Antibody Fv design against a Flavobacterium DUF4252 domain-containing protein

The antibody covered a face of the Flavobterium DUF4252 domain-containing protein built mainly of β-strands. Isoleucines, valines and tyrosines made up a hydrophobic patch, accompanied by lysines, acidic residues and amides on the strands, adjoining loops and a helix. All structures and binding effects described here were estimated by computation, and only experiments could confirm them.

Target sequence: MKKLYFIVTLLFLSTATFAQSDAILNFRQVVKEIPNQFDNLKKDLLQDNTEKNYKLYSSKIEDMPISKTIISISPKDGHVYIVTFNVEQMDSMMLRIFGSISQQYINELNEMVKSGNYKGRDYNSNGESITELTDAKDQLVLQYISSSKEHVLIFYGALTK

Starting Fv: VH: EVQLQQSGPELVKPGASVKMSCKASGYTSTNYNSNWVKQSHGKSLEWIGRIDPSDGEIFYNQKFKGKATLTVDKSSRTAHMELRSLTSADSALYFCVRTYGRHYLPRDYWGQGTTVTVSS VL: DILLTQSPAILSVSPGERVSFSCRASQSKKPVIHWYQQRTNGSPRLVIKYSDWVASGIPSRFSGSGSGTDFTLSINSVESEDIADYYCQQYAVDGTTFGGGTKLEIK

Modelled complex:
Amino acid sequence: MKKLYFIVTLLFLSTATFAQSDAILNFRQVVKEIPNQFDNLKKDLLQDNTEKNYKLYSSKIEDMPISKTIISISPKDGHVYIVTFNVEQMDSMMLRIFGSISQQYINELNEMVKSGNYKGRDYNSNGESITELTDAKDQLVLQYISSSKEHVLIFYGALTK
Amino acid sequence: EVQLQQSGPELVKPGASVKMSCKASGYTSTNYNSNWVKQSHGKSLEWIGRIDPSDGEIFYNQKFKGKATLTVDKSSRTAHMELRSLTSADSALYFCVRTYGRHYLPRDYWGQGTTVTVSS
Amino acid sequence: DILLTQSPAILSVSPGERVSFSCRASQSKKPVIHWYQQRTNGSPRLVIKYSDWVASGIPSRFSGSGSGTDFTLSINSVESEDIADYYCQQYAVDGTTFGGGTKLEIK
């Protein structure tokens, strides 16, 4: 019993560390692609409406089991990278892992604001908590939207390359 | 939680027009599109169109161009659909559906439906 | 536009049986498929999103799968409350397409 308990504890900690590392690397990779409007991350073309200039792509960055990614292109929003996390379908172990991941996302957002290149804003809307980052020109760069059902990371590509 | 309240049932004569409404209760942002869906007596679902309340951009199913007209009133958070030149084929249940379509997020809310009956 | 073809039109099963609903997309692109349940006199409600995520408030006996153009909704042990019509849906920026629906009946 004691040996099995320690083995399970070690496996849990190792899993949490691995998932957190991948999530942060992926986050930073997407941020790095903001100036390039995520062009190096686009994979499969899922939808194309040439008349209205809308496109949807999958991402080259592999999803975690708990996430789904869409890259959208539209005249109104430009190029947008969207990652959704299905929080309400997570069991207790996955919630602990995701809690660590979400805290690291918040830490990354805070570091981006501390760099002096971005401004942060927090507010609530429709039962959701929203954190937004804007650049020096007040252009939206990132949103983190959280609720008991889902968390959503939305990255906005630069308006011009 | 957001609730969509649709206007009541309509009994109309052929050739007339009908305008129905869909109002969101509670706080809502402009990040949602207002969609309309027709359900015929055979239970098939047909998307009619959607309108973005932020700028009034509209997409219509080609089948419903000329039949349906979509509008929104941002200040009252009310979407409207007008159906013109009604025939018996337009007798159906009409749903309003709000989707988080600007960012392709499947967060949809369905109204209760508005029944339209076209009879002589 | 993507045409969604659901089969069969009617599924009749006994309580406790596993049932599967089929949806085929007309294009080889990898569409994003959602599944809706509509009970008699009810509004449609989302049961599966992104092909394989169980939606809010939906029992774990529901599951989704699919790749390419072939998508499946499954209920691993049918209950009487599952009697409904089921629709697959593909959302597109320029429109939305529904499948023709599959009616689930209990013998």

Numbering runs sequentially along each chain. Antibody residues are marked heavy-chain or light-chain, and each variant was compared with the parent sequence, the best design up to that point.

1. Heavy-chain p.Asp52Glu lengthened a CDR-H2 side chain that formed a salt bridge with target Lys76. Predicted affinity fell, and the aspartate was kept. The variant could not be placed reliably on the target. Since the charge was unchanged, the reach of the carboxylate may have mattered.

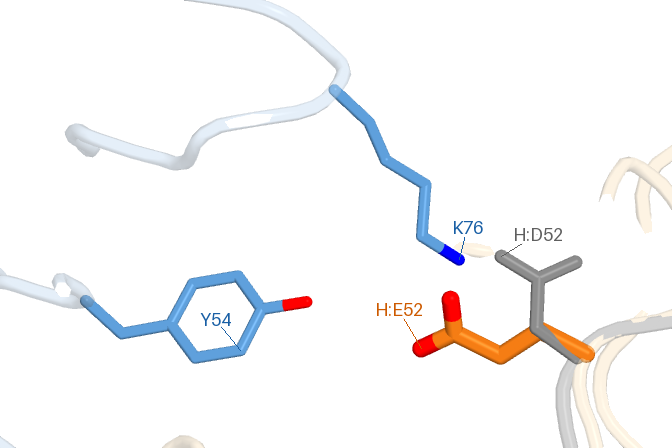
Heavy-chain p.Asp52Glu is overlaid on the parent pose, with the old side chain gray, the new one orange, and target Tyr54 and Lys76 blue. In every panel, a dashed line is a polar contact in that particular model; the description keeps to bonds found in a majority of the models.

2. Heavy-chain p.Asp52Leu and p.Ser54Ile were combined with light-chain p.Ser56Thr. In CDR-H2, the aspartate paired with target Lys76 and the serine had no stable contact; the light-chain serine, in CDR-L2, hydrogen-bonded to target Glu88 and lay against Lys149. The combination was predicted to be harmful and was dropped. No dependable pose emerged. Removing a salt bridge was a plausible cost, but the substitutions were not tested separately.

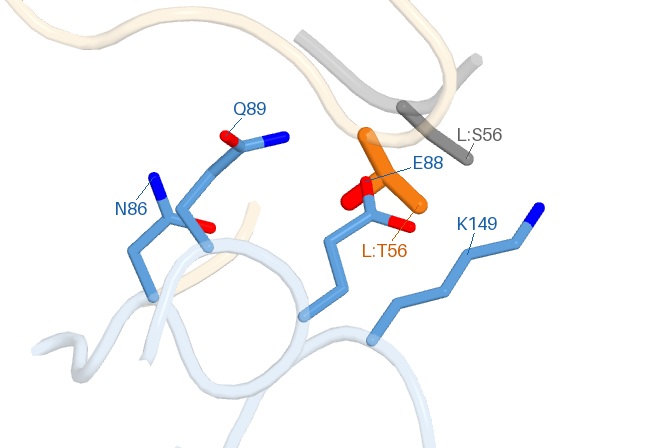
Light-chain p.Ser56Thr is overlaid on the parent pose near target Glu88 and Lys149.

3. Light-chain p.Trp53Leu replaced a CDR-L2 ring that rested on target Ile66, Ser67, Lys68, Thr84, Phe85 and Asn86. The variant was inferior by the score, so the parent sequence stood. Its binding geometry was uncertain, but branched leucine probably could not reproduce the flat face of an aromatic ring.

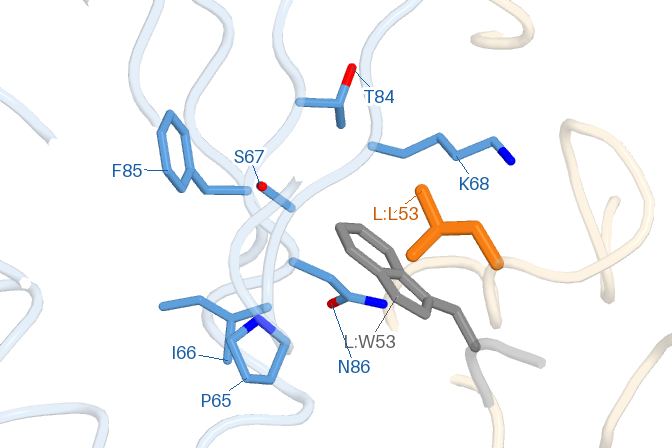
Light-chain p.Trp53Leu is shown with target Ile66, Lys68, Thr84 and Asn86.

4. Heavy-chain p.Asn31Asp came with light-chain p.Val54Leu and p.Ala92Asp. The CDR-H1 asparagine had no lasting contact, the CDR-L2 valine leaned on target Gln89, and the CDR-L3 alanine grazed target Gln47. Predicted affinity rose, and all three substitutions entered the parent sequence. Heavy-chain Asp31 still lacked a steady partner. Light-chain Leu54 stayed against target Gln89 and added a backbone hydrogen bond to Asn86, while light-chain Asp92 met target Asn49 through packing and a hydrogen bond. Either gain could have helped, although contacts elsewhere also shifted and no single substitution could be credited.

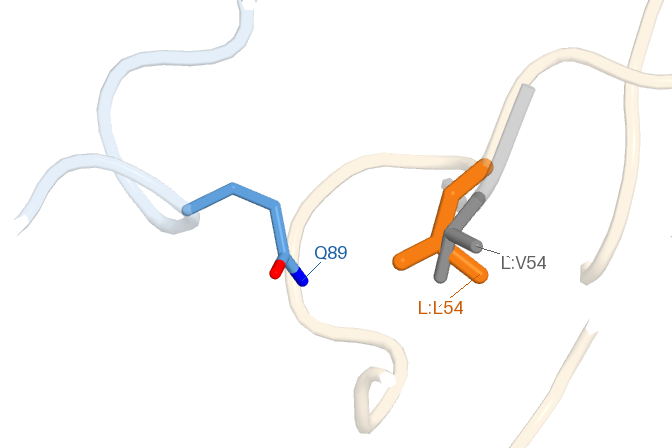
Light-chain p.Val54Leu is shown beside target Gln89, with the old binder overlaid on the new pose.

5. Heavy-chain p.Tyr32Phe and p.Tyr100Lys were joined by light-chain p.Asp92Phe. The tyrosines, in CDR-H1 and CDR-H3, brushed target Asn126 and Ile145 respectively, and the aspartate hydrogen-bonded to target Asn49. The predicted effect was strongly negative, and none was retained. Without a reliable structure the cause stayed open; a charge near hydrophobic target Ile145 and a lost hydrogen bond were both candidates.

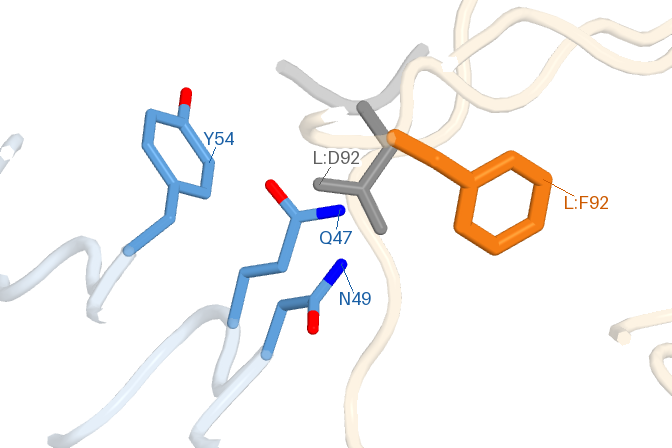
Light-chain p.Asp92Phe is overlaid on the parent pose near target Gln47, Asn49 and Tyr54.

6. Light-chain p.Trp53Phe changed the ring that, in the current parent sequence, covered target Ile66, Ser67, Lys68 and Asn86. By the model this variant was more likely to bind, and it became the parent sequence. Phenylalanine preserved those contacts and also reached target Thr84. A compact, nonpolar aromatic ring apparently fitted this patch better than the bulkier indole.

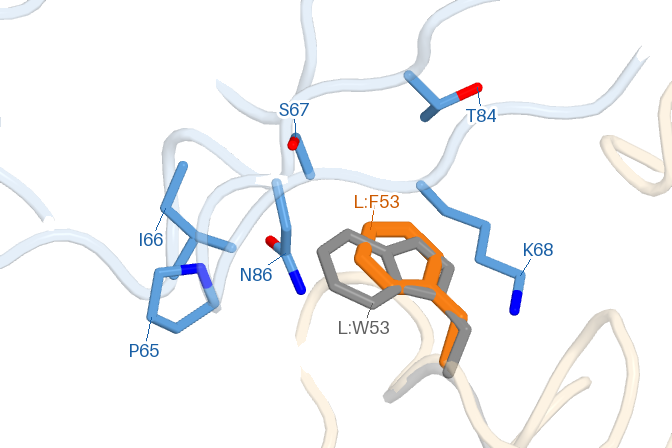
Light-chain p.Trp53Phe is shown with target Ile66, Ser67, Lys68, Thr84 and Asn86.

7. Light-chain p.Asp52Glu extended the CDR-L2 acid that paired with target Lys68. Predicted affinity fell sharply, and the substitution was discarded. The new contacts could not be established. Glutamate carries the same charge, so its added length and flexibility were the likely problem.

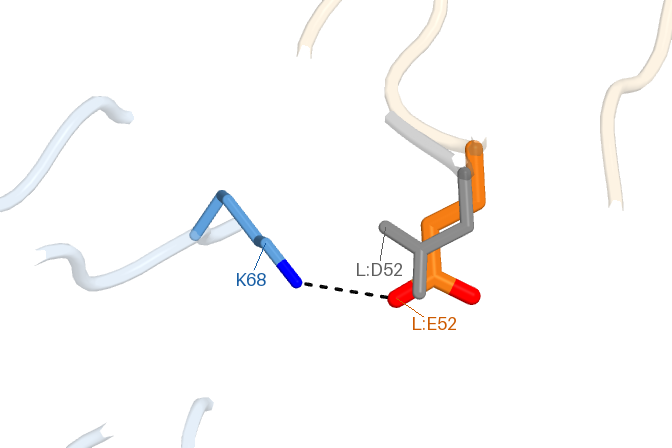
Light-chain p.Asp52Glu is shown beside target Lys68.

8. Light-chain p.Ser56Asn put an amide in place of the serine that hydrogen-bonded to target Glu88. By the score the variant was inferior, and serine stayed. Asparagine lay against target Lys149 and Glu150 and hydrogen-bonded to the latter. These contacts seemingly did not repay the loss of the original bond.

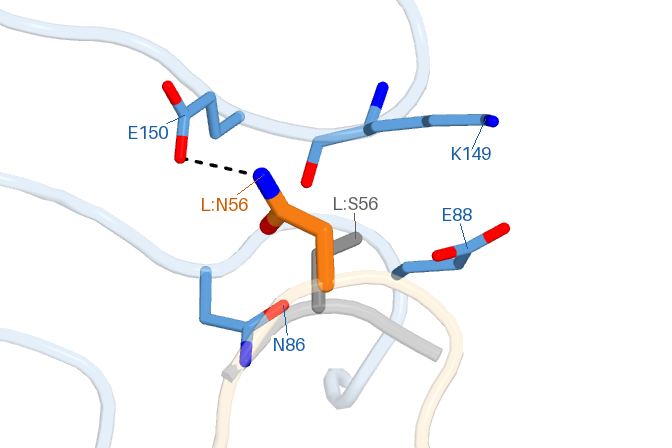
Light-chain p.Ser56Asn is shown with target Glu88, Lys149 and Glu150.

9. Light-chain p.Leu54Thr, p.Ser56Leu and p.Asp94Tyr were made together. The leucine contacted target Asn86 and Gln89, the serine bonded to target Glu88, and the CDR-L3 aspartate formed a salt bridge with target Lys52. The model judged this variant far less likely to bind, leaving the parent sequence unchanged. No trustworthy pose was obtained. Losing the serine hydroxyl and the aspartate charge may have contributed, but individual effects could not be separated.

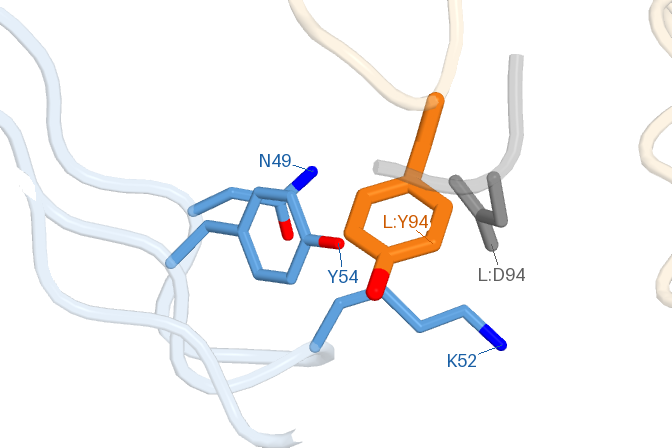
Light-chain p.Asp94Tyr is shown with target Asn49, Lys52 and Tyr54.

10. Light-chain p.Phe53Gln exchanged the ring lying on target Ile66, Ser67, Lys68, Thr84 and Asn86 for a flexible amide. It was predicted to be very harmful, and phenylalanine was retained. Although the complex could not be modelled with confidence, the result suggested a need for a flat hydrophobic surface here.

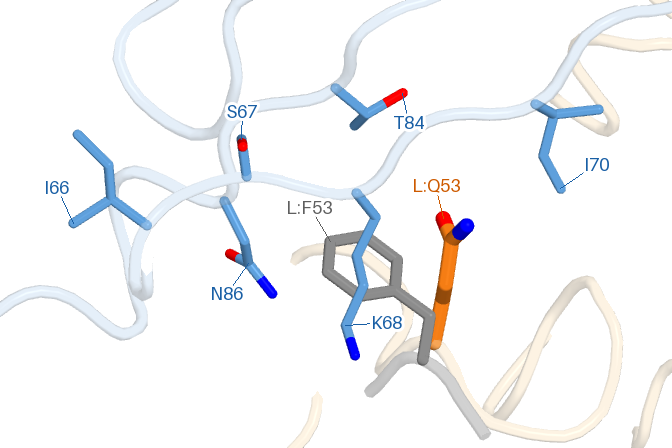
Light-chain p.Phe53Gln is shown with target Ile66, Lys68, Thr84 and Asn86.

11. Heavy-chain p.His103Pro altered a CDR-H3 residue that touched target Ile154 and Tyr156 and hydrogen-bonded to the tyrosine. Predicted affinity rose greatly, and the variant became the parent sequence. Proline gave up the hydrogen bond but nestled against target Asp77, Val80, Ile82, Ile154 and Tyr156, while heavy-chain Leu105 gained contact with target Val152. The nonpolar ring probably suited these largely hydrophobic strands, and its restricted backbone may have steadied the loop.

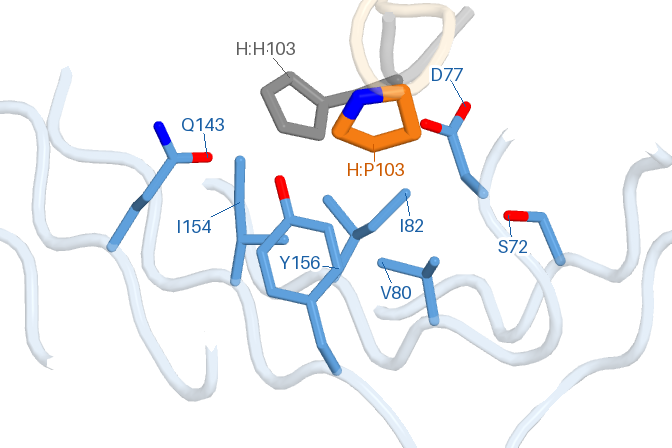
Heavy-chain p.His103Pro is shown with target Asp77, Val80, Ile82, Ile154 and Tyr156.

12. Light-chain p.Phe53His placed an imidazole where the phenyl ring met target Ile66, Ser67, Lys68, Thr84 and Asn86. The variant was far inferior by the score and was set aside. Its pose was unresolved. Histidine is aromatic but polar, and leucine hydrophobic but not aromatic, so the position appeared to need both properties.

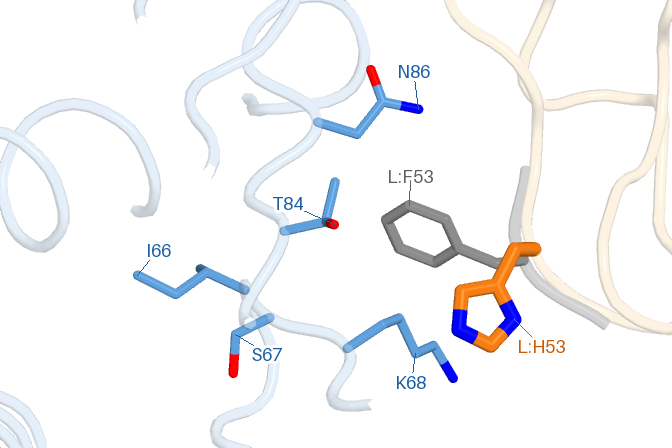
Light-chain p.Phe53His is shown with target Ile66, Ser67, Lys68, Thr84 and Asn86.

13. Heavy-chain p.Arg102His shortened a CDR-H3 residue that only skimmed target Asp77, Gln143 and Tyr156. The predicted effect was strongly negative, so arginine remained. Histidine held no stable contact, and neighbouring heavy-chain Pro103 lost target Val80, Ile82 and Ile154. Despite its light contact, arginine may have helped to seat the loop.

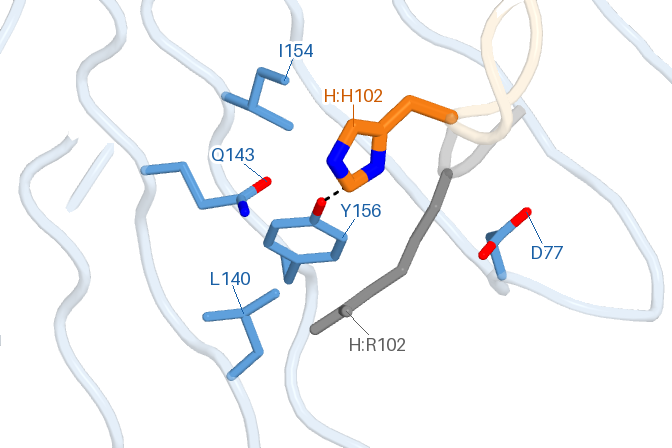
Heavy-chain p.Arg102His is shown with target Asp77, Gln143 and Tyr156.

14. Light-chain p.Asp52Glu was tried in the parent sequence now carrying heavy-chain Pro103, where the aspartate still paired with target Lys68. Predicted affinity fell steeply, and aspartate was kept. Glutamate preserved the salt bridge, while contacts shifted around target Gln47, Lys76 and Gln89. The contacts did not clearly explain so large a loss.

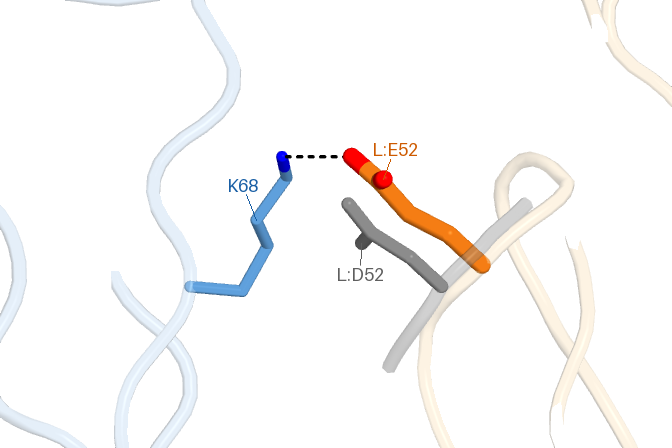
Light-chain p.Asp52Glu is drawn with target Lys68.

15. Heavy-chain p.Gly101Ala added a methyl group to a CDR-H3 residue in marginal contact with target Asp77. It was predicted to be harmless but offered no clear gain, and glycine stayed. Alanine touched that target residue just as lightly, suggesting room for a methyl group but little for it to engage.

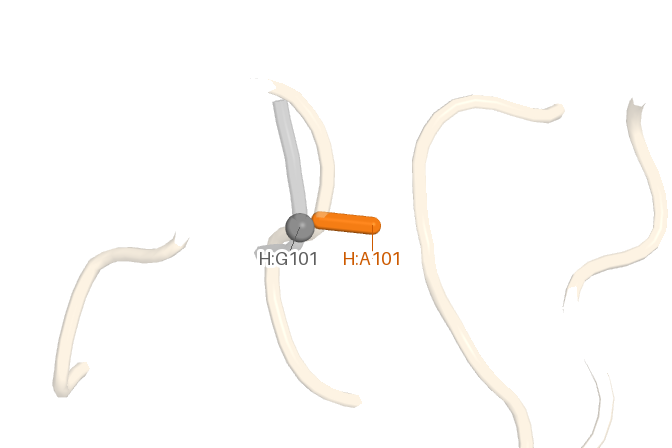
Heavy-chain p.Gly101Ala is shown with no target residue near enough to draw.

16. Heavy-chain p.Arg107Tyr replaced the CDR-H3 arginine that formed salt bridges with target Glu128 and Glu150. The variant was much less likely to bind, by the model, and was not adopted. Tyrosine found no steady partner, and heavy-chain Pro103 lost target Asp77 and Tyr156. A neutral ring presumably could not stand in for a positive charge beside these acids.

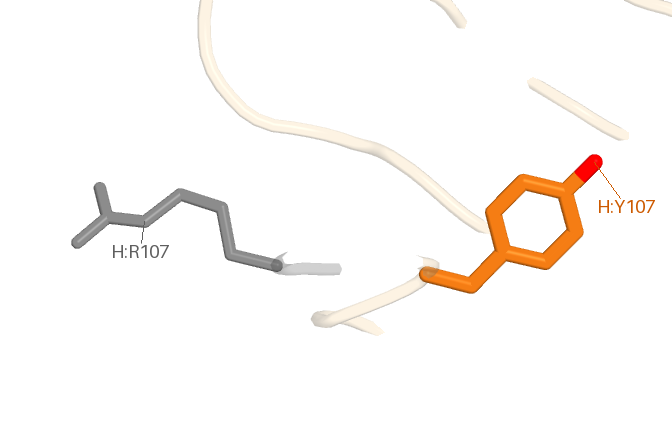
Heavy-chain p.Arg107Tyr is shown with the old binder overlaid on the new pose and no target residue near enough to draw.

The best design overall was variant 11, carrying heavy-chain p.Asn31Asp and p.His103Pro with light-chain p.Trp53Phe, p.Val54Leu and p.Ala92Asp. It was far superior to the starting Fv by the score, and its interface was predicted with confidence.

Final Fv: VH: EVQLQQSGPELVKPGASVKMSCKASGYTSTDYNSNWVKQSHGKSLEWIGRIDPSDGEIFYNQKFKGKATLTVDKSSRTAHMELRSLTSADSALYFCVRTYGRPYLPRDYWGQGTTVTVSS VL: DILLTQSPAILSVSPGERVSFSCRASQSKKPVIHWYQQRTNGSPRLVIKYSDFLASGIPSRFSGSGSGTDFTLSINSVESEDIADYYCQQYDVDGTTFGGGTKLEIK

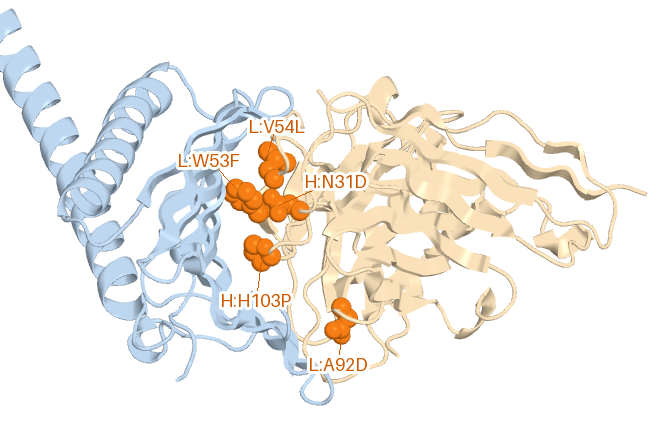
The final complex is shown with the target pale blue, the binder pale orange and the side chains that differ from the start as orange spheres.

Against this target, the predictions favored two nonpolar anchors: proline at heavy-chain 103, on the strands around target Val80, Ile82 and Ile154, and phenylalanine at light-chain 53, against target Ile66, Lys68 and Thr84. Around them, they favored complementary charges, with heavy-chain Arg107 facing target Glu128 and Glu150, heavy-chain Asp52 facing target Lys76, and light-chain Asp52 facing target Lys68. Heavy-chain Arg102 and the small, polar light-chain Ser56 were preferred to their tested replacements. Light-chain Leu54 and Asp92 were supported only as a group with heavy-chain Asp31. The predictions argued against polar or aliphatic replacements at light-chain 53, lengthening either chain's Asp52 to glutamate, and exchanging heavy-chain Arg102 or Arg107 for the rings tried there.